User: The target is a nucleotidyl transferase AbiEii/AbiGii toxin family protein from Halomonas.

Target sequence: MFTRPHHKAIEAILNKFDPDFLRDSNILFGGGTRIALELHEFRESVDIDLFCIGKEAYRAARSTVTNISLGKLLRQGEKLPLWDNRDIRADRDAIRALLDGPERPIKLEIINFANDGLMPDTQQTYFPIPCVNHEGCFATKLTANADR

Starting minibinder: EDEVEVYIKSLNKDVTKAEFGVKVNDKELIGSVDLNKKEGLKVSSGSKIKFDPEDEEATVEFAGHEITLEFAPKYKQVHAYVDNRLVAAFEPQ

Backbone model:
């Protein structure tokens, strides 16, 4: 359905994720890219933000990730297209990767969002994985821009 | 320029008790964590920064570095961080 080359690449990446693992682990797709894609690609986006909601969500993600694989975050048999074969990096705040894009890399962040205030969008059928509701997408966008 | 290594000397199968070490160049700290005890973090040197058995986490400062062990018993792993960077994951043997 997407027409922009980067958005098609993002769609292909989103389809690699295991939606059952994400749902069961409380990991939600959100941020500005979710909004841009759903609102008819009103701007180009090159980020994928996944939010690990609550303490156990990031532990689940961290426990299956290595420097070259997202493990069970992906559907069985799927692999990430790592940009320039750069390693997946992790710290206490996020897992980060650069992925192949048509003109520039796509940034993937799997974010440790320790508070449990973000809510899933239970009515959306547009994306293949669980998503943050629209209110939460705007809230996390504001938090990401705030100077902490 | 410091070389920092975190290692596990022992880890029980429930992933609730560990003996660990931290080497910073030629200096070494030996410690233990027992998540079943209120005062379950012990270290031979350095400073205890945080021990939270309910959050399953222990943090020490040693030789200018912050070392955190985060226990993930559900996943049979302990994750070691040095200065907020993941450096190792350990499993019971």
């Amino acid at each position: 359905m997407f027409t922009r080359p980067h958005h098609k690449a993002i769609e292909a990446i989103l389809n690699k994720f295991d939606p059952d693992f994400l749902r069961d682990s409380n990991i939600l797709f959100g941020g500005g890219t979710r909004i841009a894609l759903e609102l008819h690609e009103f701007r180009e986006s090159v980020d994928i933000d996944l939010f690990c909601i609550g303490k156990e969500a990031y532990r689940a993600a961290r426990s299956t990730v290595t420097n070259i694989s997202l493990g069970k975050l992906l559907r069985q048999g799927e692999k990430l297209p790592l940009w320039d074969n750069r390693d997946i990096r992790a710290d206490r705040d996020a897992i980060r990767a650069l992925l192949d894009g048509p003109e520039r890399p796509i940034k993937l962040e799997i974010i440790n969002f320790a508070n449990d205030g973000l809510m899933p969008d239970t009515q959306q059928t547009y994306f293949p994985i669980p998503c943050v509701n629209h209110e939460g997408c705007f809230a996390t966008k504001l938090t990401a821009n705030a100077d902490r | 320029e410091d070389e920092v290594e975190v290692y596990i000397k022992s880890l029980n199968k429930d992933v609730t008790k560990a003996e660990f070490g931290v080497k910073v160049n030629d200096k070494e700290l030996i410690g233990s964590v027992d998540l079943n005890k209120k005062e379950g973090l012990k270290v031979s040197s350095g400073s205890k920064i945080k021990f939270d058995p309910e959050d399953e986490e222990a943090t020490v400062e040693f030789a200018g570095h912050e070392i955190t062990l985060e226990f993930a018993p559900k996943y049979k792993q302990v994750h070691a961080y040095v200065d907020n960077r993941l450096v190792a994951a350990f499993e019971p043997q």

All structures and binding effects here are computed, not measured.

The first round makes binder substitutions E56D, Y81H and N84E. Binder E56 forms a salt bridge with target R59, Y81 rests against target D91 and R92, and N84 shares a backbone hydrogen bond with target R92. Do these changes weaken the predicted interaction?

Advisor: Yes, they are predicted to weaken it greatly, so the starting design stays. The variant has no reliable placement on the target. Shorter side chains at 56 and 81 may fall short of their partners, but no single substitution can be blamed.

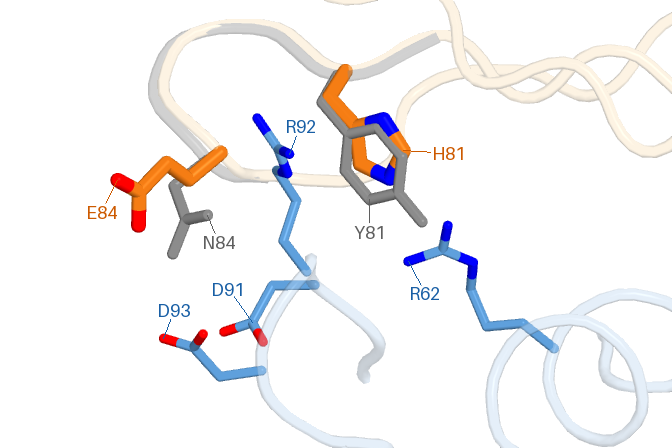
Y81H and N84E near target R62, D91, R92 and D93, with old side chains gray, new ones orange and target residues blue. Dashes in these pictures mark polar contacts in a single prediction; only those that persist from model to model count as bonds in the text.

User: Next come D55W and E57Y. Binder D55 and E57 form salt bridges with target K55 and R92, respectively. Is predicted binding better, worse or the same?

Advisor: Worse, and both are dropped. W55 lies against target K55 and A114 and keeps a backbone hydrogen bond to target R59, while Y57 only grazes target R92. The aromatic contacts probably fail to replace what two acids offer this positively charged surface.

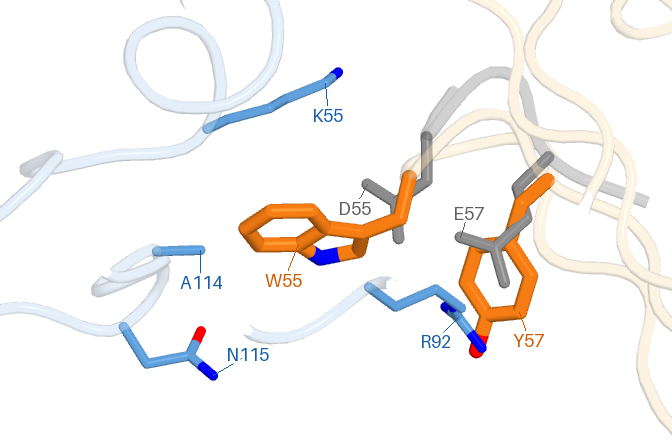
D55W and E57Y near target K55, R92 and A114.

User: Now take E70Y, Y75T and L86I. Binder E70 pairs with target R59, Y75 covers target R59, A60 and S63, and L86 touches target R62 and A90. Is this bad news for predicted binding?

Advisor: Yes, very bad news, and none is kept. No dependable complex emerges. Losing a salt bridge along with a ring that covers the target helix could be responsible, as could the altered shape at 86.

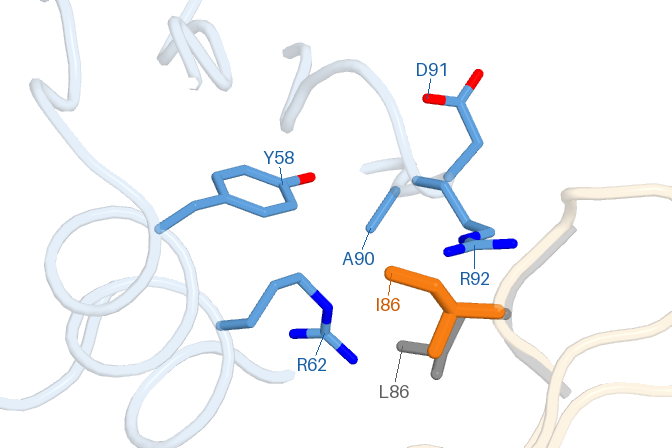
L86I overlaid on the earlier pose, near target Y58, R62 and A90.

User: E70W alone replaces the binder strand glutamate that lies against target R59 and pairs with its charge. Assess whether it damages modelled binding.

Advisor: It doesn't; modelled binding improves, making this the best design so far. W70 spreads across target R59, R62 and S63. The binder shifts, and its D55 and E57 gain salt bridges to target R92 and R62, respectively. The broad ring and new charge pairs seem to outweigh the lost bridge.

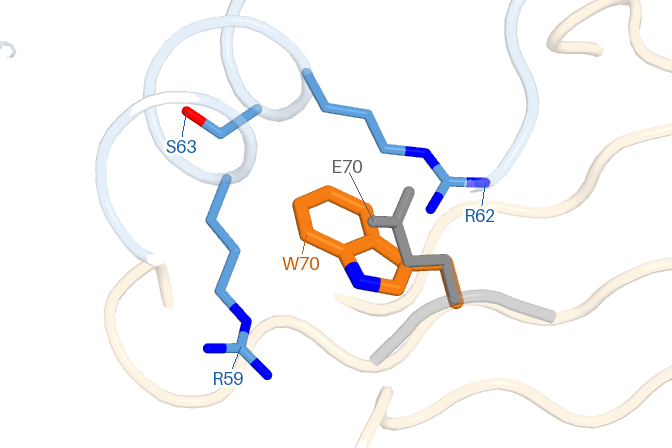
E70W near target R59, R62 and S63, with the old binder overlaid on the new pose.

User: In this pose, binder Y81 touches target R62 and hydrogen-bonds to it. After Y81F, does predicted binding go down?

Advisor: Yes, it goes down sharply, so Y81 stays. F81 contacts target R62, D91 and R92, but the binder moves and loses the salt bridges it has just gained. Phenylalanine lacks only the hydroxyl, which suggests that this group's hydrogen bond helps hold the W70 design in place.

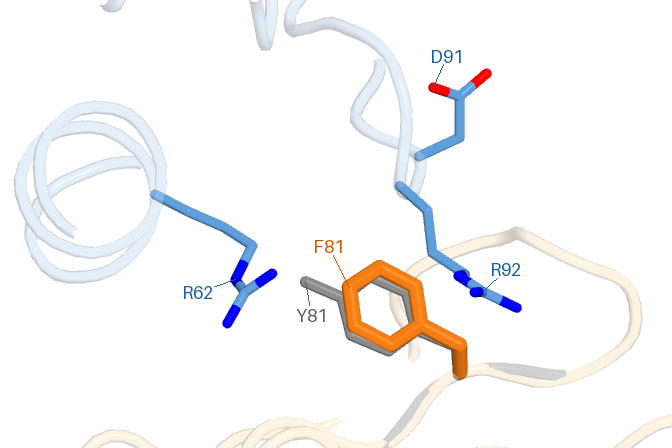
Y81F near target R62, D91 and R92, with the old binder overlaid on the new pose.

User: The next round combines E54F, E56T and Y81W. Binder E54 makes backbone hydrogen bonds to target K55 and R59, binder E56 pairs with target R59, and Y81 bonds to target R62. Is the interaction expected to weaken?

Advisor: Yes, it is expected to weaken severely, and the set is discarded. With no trustworthy pose, the cause is uncertain, though threonine cannot make the salt bridge and tryptophan is bulkier than tyrosine and lacks its hydroxyl.

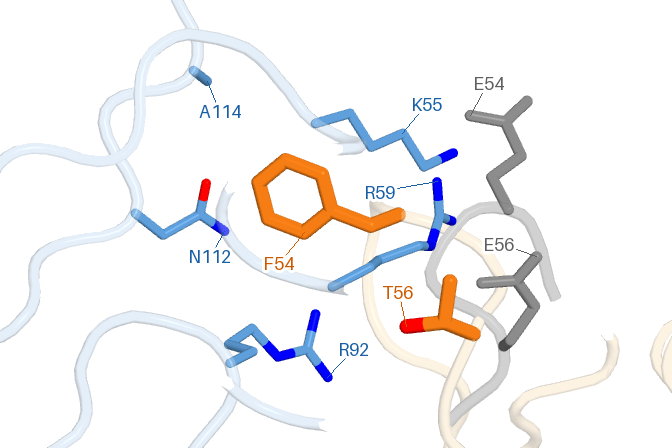
E54F and E56T overlaid on the earlier pose, near target K55, R59 and R92.

User: Binder E57 bridges to target R62 and R92, and Y75 leans on target S63. With E57Y and Y75S, is predicted binding better than, worse than or the same as in the best design so far?

Advisor: Far worse, so neither carries forward. The binder finds no convincing position. Removing an acid that serves two arginines while shrinking a loop contact plausibly leaves too little to anchor it.

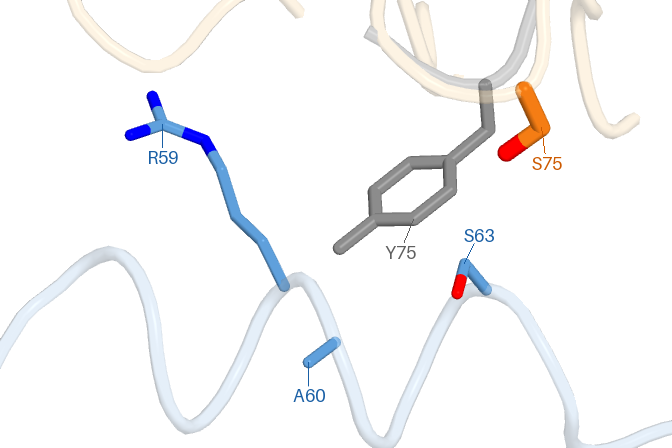
Y75S overlaid on the earlier pose, near target R59, A60 and S63.

User: E56R changes the binder strand residue that forms a salt bridge with target R59. Is that bad news for computed binding?

Advisor: Yes, computed binding is much poorer, and the glutamate stays. No bound arrangement is reliably predicted. The reversal likely turns attraction into repulsion beside target R59 and K55, and as a lone substitution it shows the predictions' sensitivity to this position.

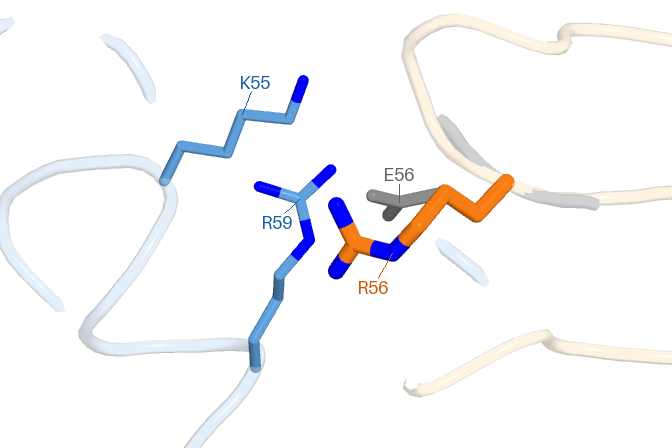
E56R overlaid on the earlier pose, near target K55 and R59.

User: Consider K37S, S45A and L86F. Binder loop residues K37 and S45 have no lasting target contact, while L86, on a strand, now touches target T66. Assess whether these damage predicted binding.

Advisor: They don't; predicted binding improves, and all three join W70 in the best design so far. The pose shifts again, placing F86 against target R62 and A90, with a backbone hydrogen bond to the latter. A flat ring suits an arginine and a small alanine. Since S37 and A45 still make no steady contact, F86 is the likeliest contributor, though it is not tested alone.

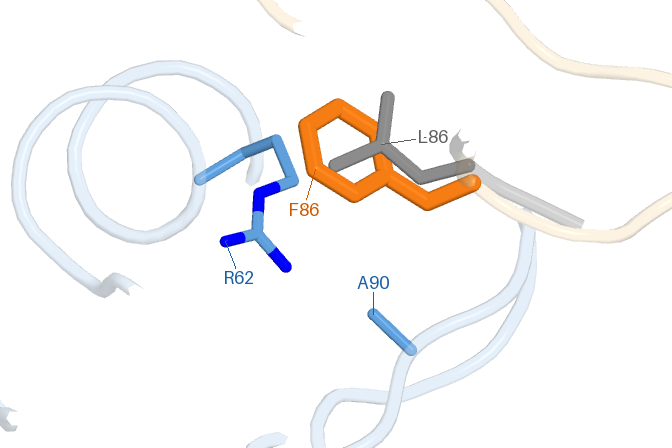
L86F near target R62 and A90, with the old binder overlaid on the new pose.

User: Binder E56 now pairs with target R59 while lying near target E56, Y75 covers target R59, A60 and S63, and F86 meets target R62 and A90. After E56W, Y75I and F86L, does modelled binding go down?

Advisor: Yes, it falls steeply, and none is retained. In a shifted pose, W56 touches target R59 without a salt bridge, I75 reaches only target S63, and L86 moves to target T66. Any relief from separating the two glutamates appears too small to offset these losses.

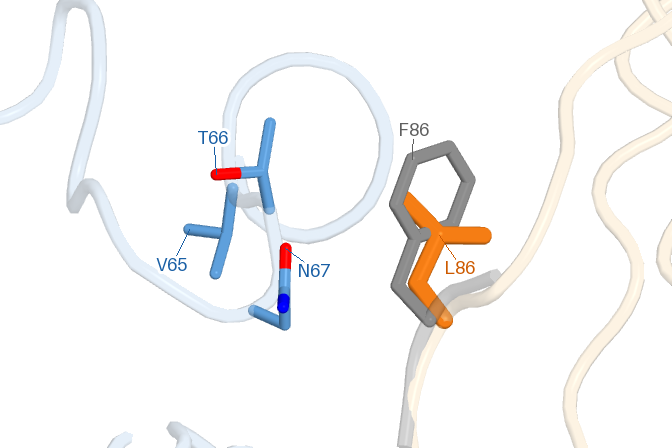
F86L near target V65, T66 and N67, with the old binder overlaid on the new pose.

User: Next are E56D, E57R and P73V. Binder E56 and E57 pair with target R59 and R92, respectively, and P73 just brushes target R59. Do they weaken the predicted interaction?

Advisor: Yes, by a wide margin, so the best design so far stands. There is no credible pose to inspect. Arginine at 57 may repel target R92, and aspartate at 56 may be too short, but the effects cannot be separated.

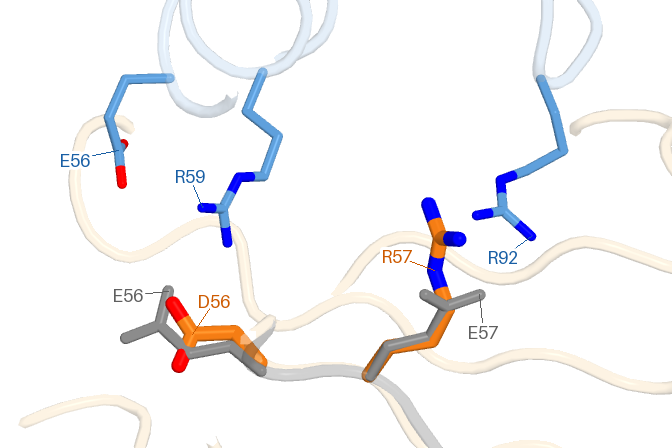
E57R and E56D overlaid on the earlier pose, near target E56, R59 and R92.

User: Binder W70 rests on target Y58 and R59, and F86 on target R62 and A90. With W70D and F86D, is expected binding better, worse or the same?

Advisor: Worse, and the pair is dropped. Yet D70 forms a salt bridge with target R59, and D86 forms one with target R62 while keeping its backbone bond to target A90. The contacts do not readily explain the decline; perhaps small acids cover less surface and cost more to strip of water.

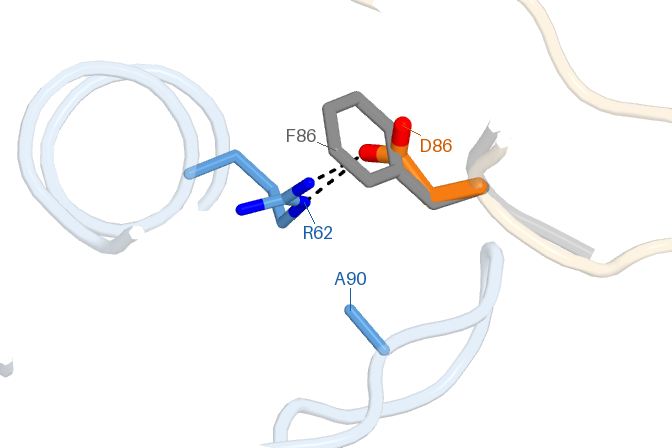
F86D beside target R62 and A90.

User: This round pairs E3S with W70E. Binder E3 has no stable target contact, and W70 lies against target Y58 and R59. Is this bad news for predicted binding?

Advisor: No, it's good news, and both enter the best design so far. E70 regains its salt bridge with target R59, and hydrogen bonds appear from binder D55 to target R59, Y75 to the backbone of target E56, and N84 to that of target R92. S3 makes no steady contact, so position 70 probably matters more. Its preference may depend on the pose, since tryptophan is favored earlier, alongside L86.

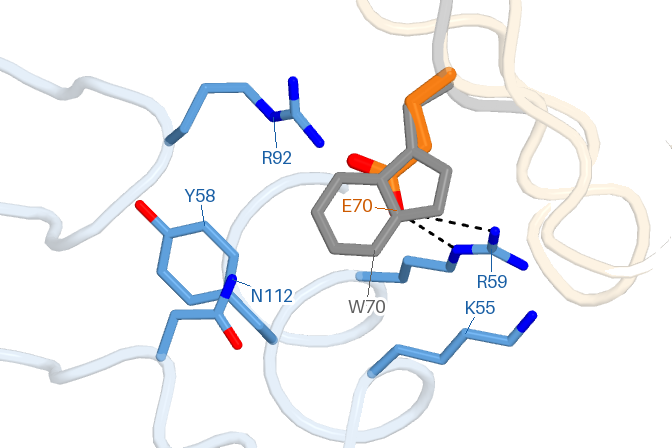
W70E near target K55, Y58, R59 and R92.

User: Now come E39K and F86I. Binder E39 has no persistent target contact; F86 touches target R62 and A90 and shares a backbone hydrogen bond with the latter. Assess whether they damage computed binding.

Advisor: They do; computed binding suffers badly, and neither is kept. I86 touches the same residues but loses the backbone bond, and binder Q77 loses a hydrogen bond to target S63. Isoleucine branches close to the backbone and may fit poorly here, although an effect of the charge reversal at 39 cannot be excluded.

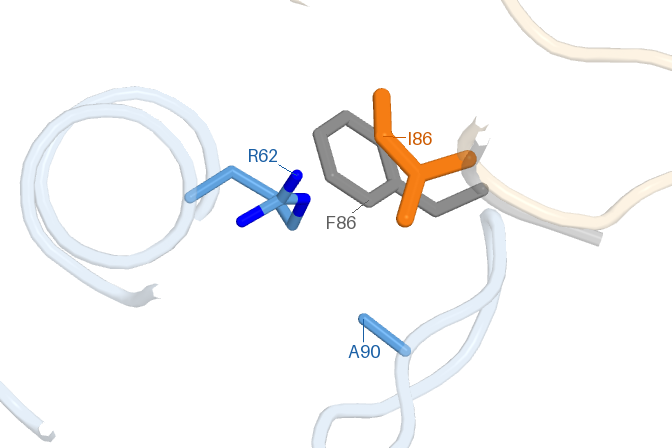
F86I beside target R62 and A90.

User: Binder E57 pairs with target R92, F71 makes a backbone hydrogen bond to target R59, and Y81 lies on target D91 and R92. After E57D, F71Y and Y81A, does predicted binding go down?

Advisor: Yes, a long way, so these are set aside. D57 keeps its salt bridge, but Y71 hardly reaches target R59, A81 touches only target R92, and binder E70 loses its hold on target R59. Poorer engagement of that arginine and the missing ring at 81 probably both contribute.

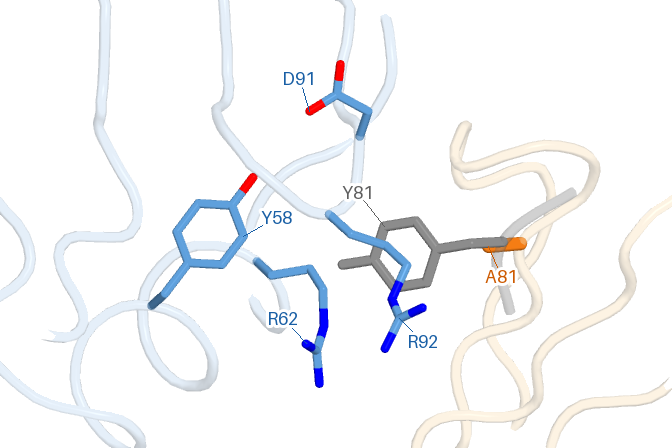
Y81A near target Y58, R62, D91 and R92.

User: D55W now comes alone. Binder D55 sits in a loop, with a backbone hydrogen bond to target R59. Does the substitution weaken the modelled interaction?

Advisor: Yes, it weakens it, and D55 stays. W55 keeps the backbone bond and rests on target K55, which also gains a salt bridge with binder E56. These contacts do not account for the result; losing negative charge near a basic surface might.

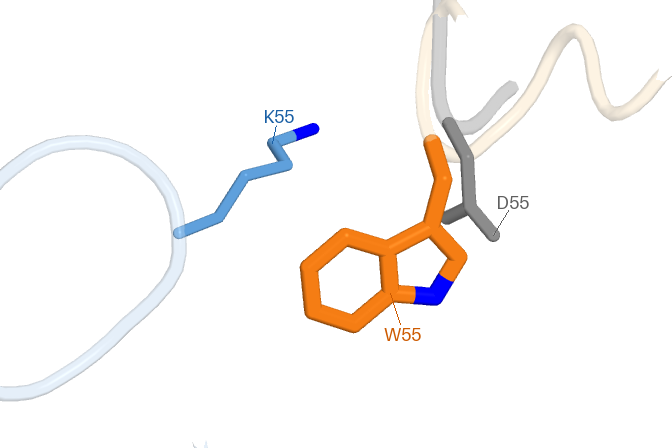
D55W beside target K55.

User: Which design is best overall?

Advisor: The one from the E3S and W70E round, which is predicted to bind far better than the start, with a confidently modelled interface. It carries E3S, K37S, S45A and L86F, while position 70 is back to its original glutamate.

Final sequence: EDSVEVYIKSLNKDVTKAEFGVKVNDKELIGSVDLNSKEGLKVSAGSKIKFDPEDEEATVEFAGHEITLEFAPKYKQVHAYVDNRFVAAFEPQ

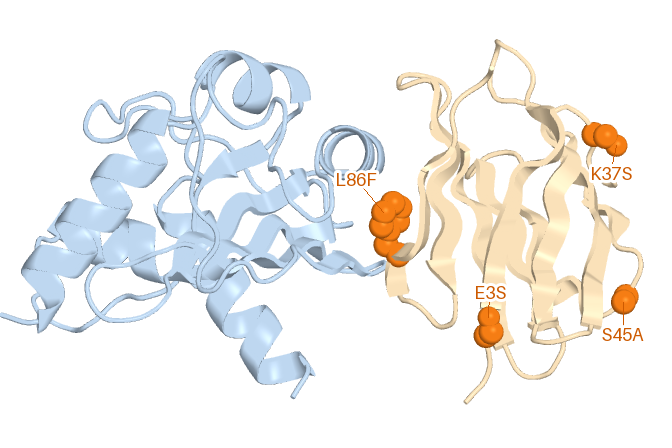
The final complex, with the target pale blue, the binder pale orange and side chains that differ from the start as orange spheres.

User: What does this target want from a binder?

Advisor: The predictions favor acids facing its basic residues, with rings covering the neighboring surface. Binder E56 and E70 pair with target R59 on the helix, and binder E57 with target R92 in a loop. Binder Y75, Q77 and H79 gather around target S63, while Y81 covers target D91 and R92. Binder N84 and F86 make backbone hydrogen bonds to target R92 and A90, and the F86 ring also lies against target R62. Of the retained substitutions, only L86F steadily touches the target.

Lone substitutions argue against arginine at binder position 56, tryptophan at 55 and, at least in the W70 design, removing the hydroxyl at 81. Combined ones suggest, less firmly, keeping an acid at 57 and tyrosine at 75, and avoiding isoleucine or aspartate at 86. Position 70 can suit tryptophan or glutamate, so it is worth revisiting whenever the predicted pose shifts.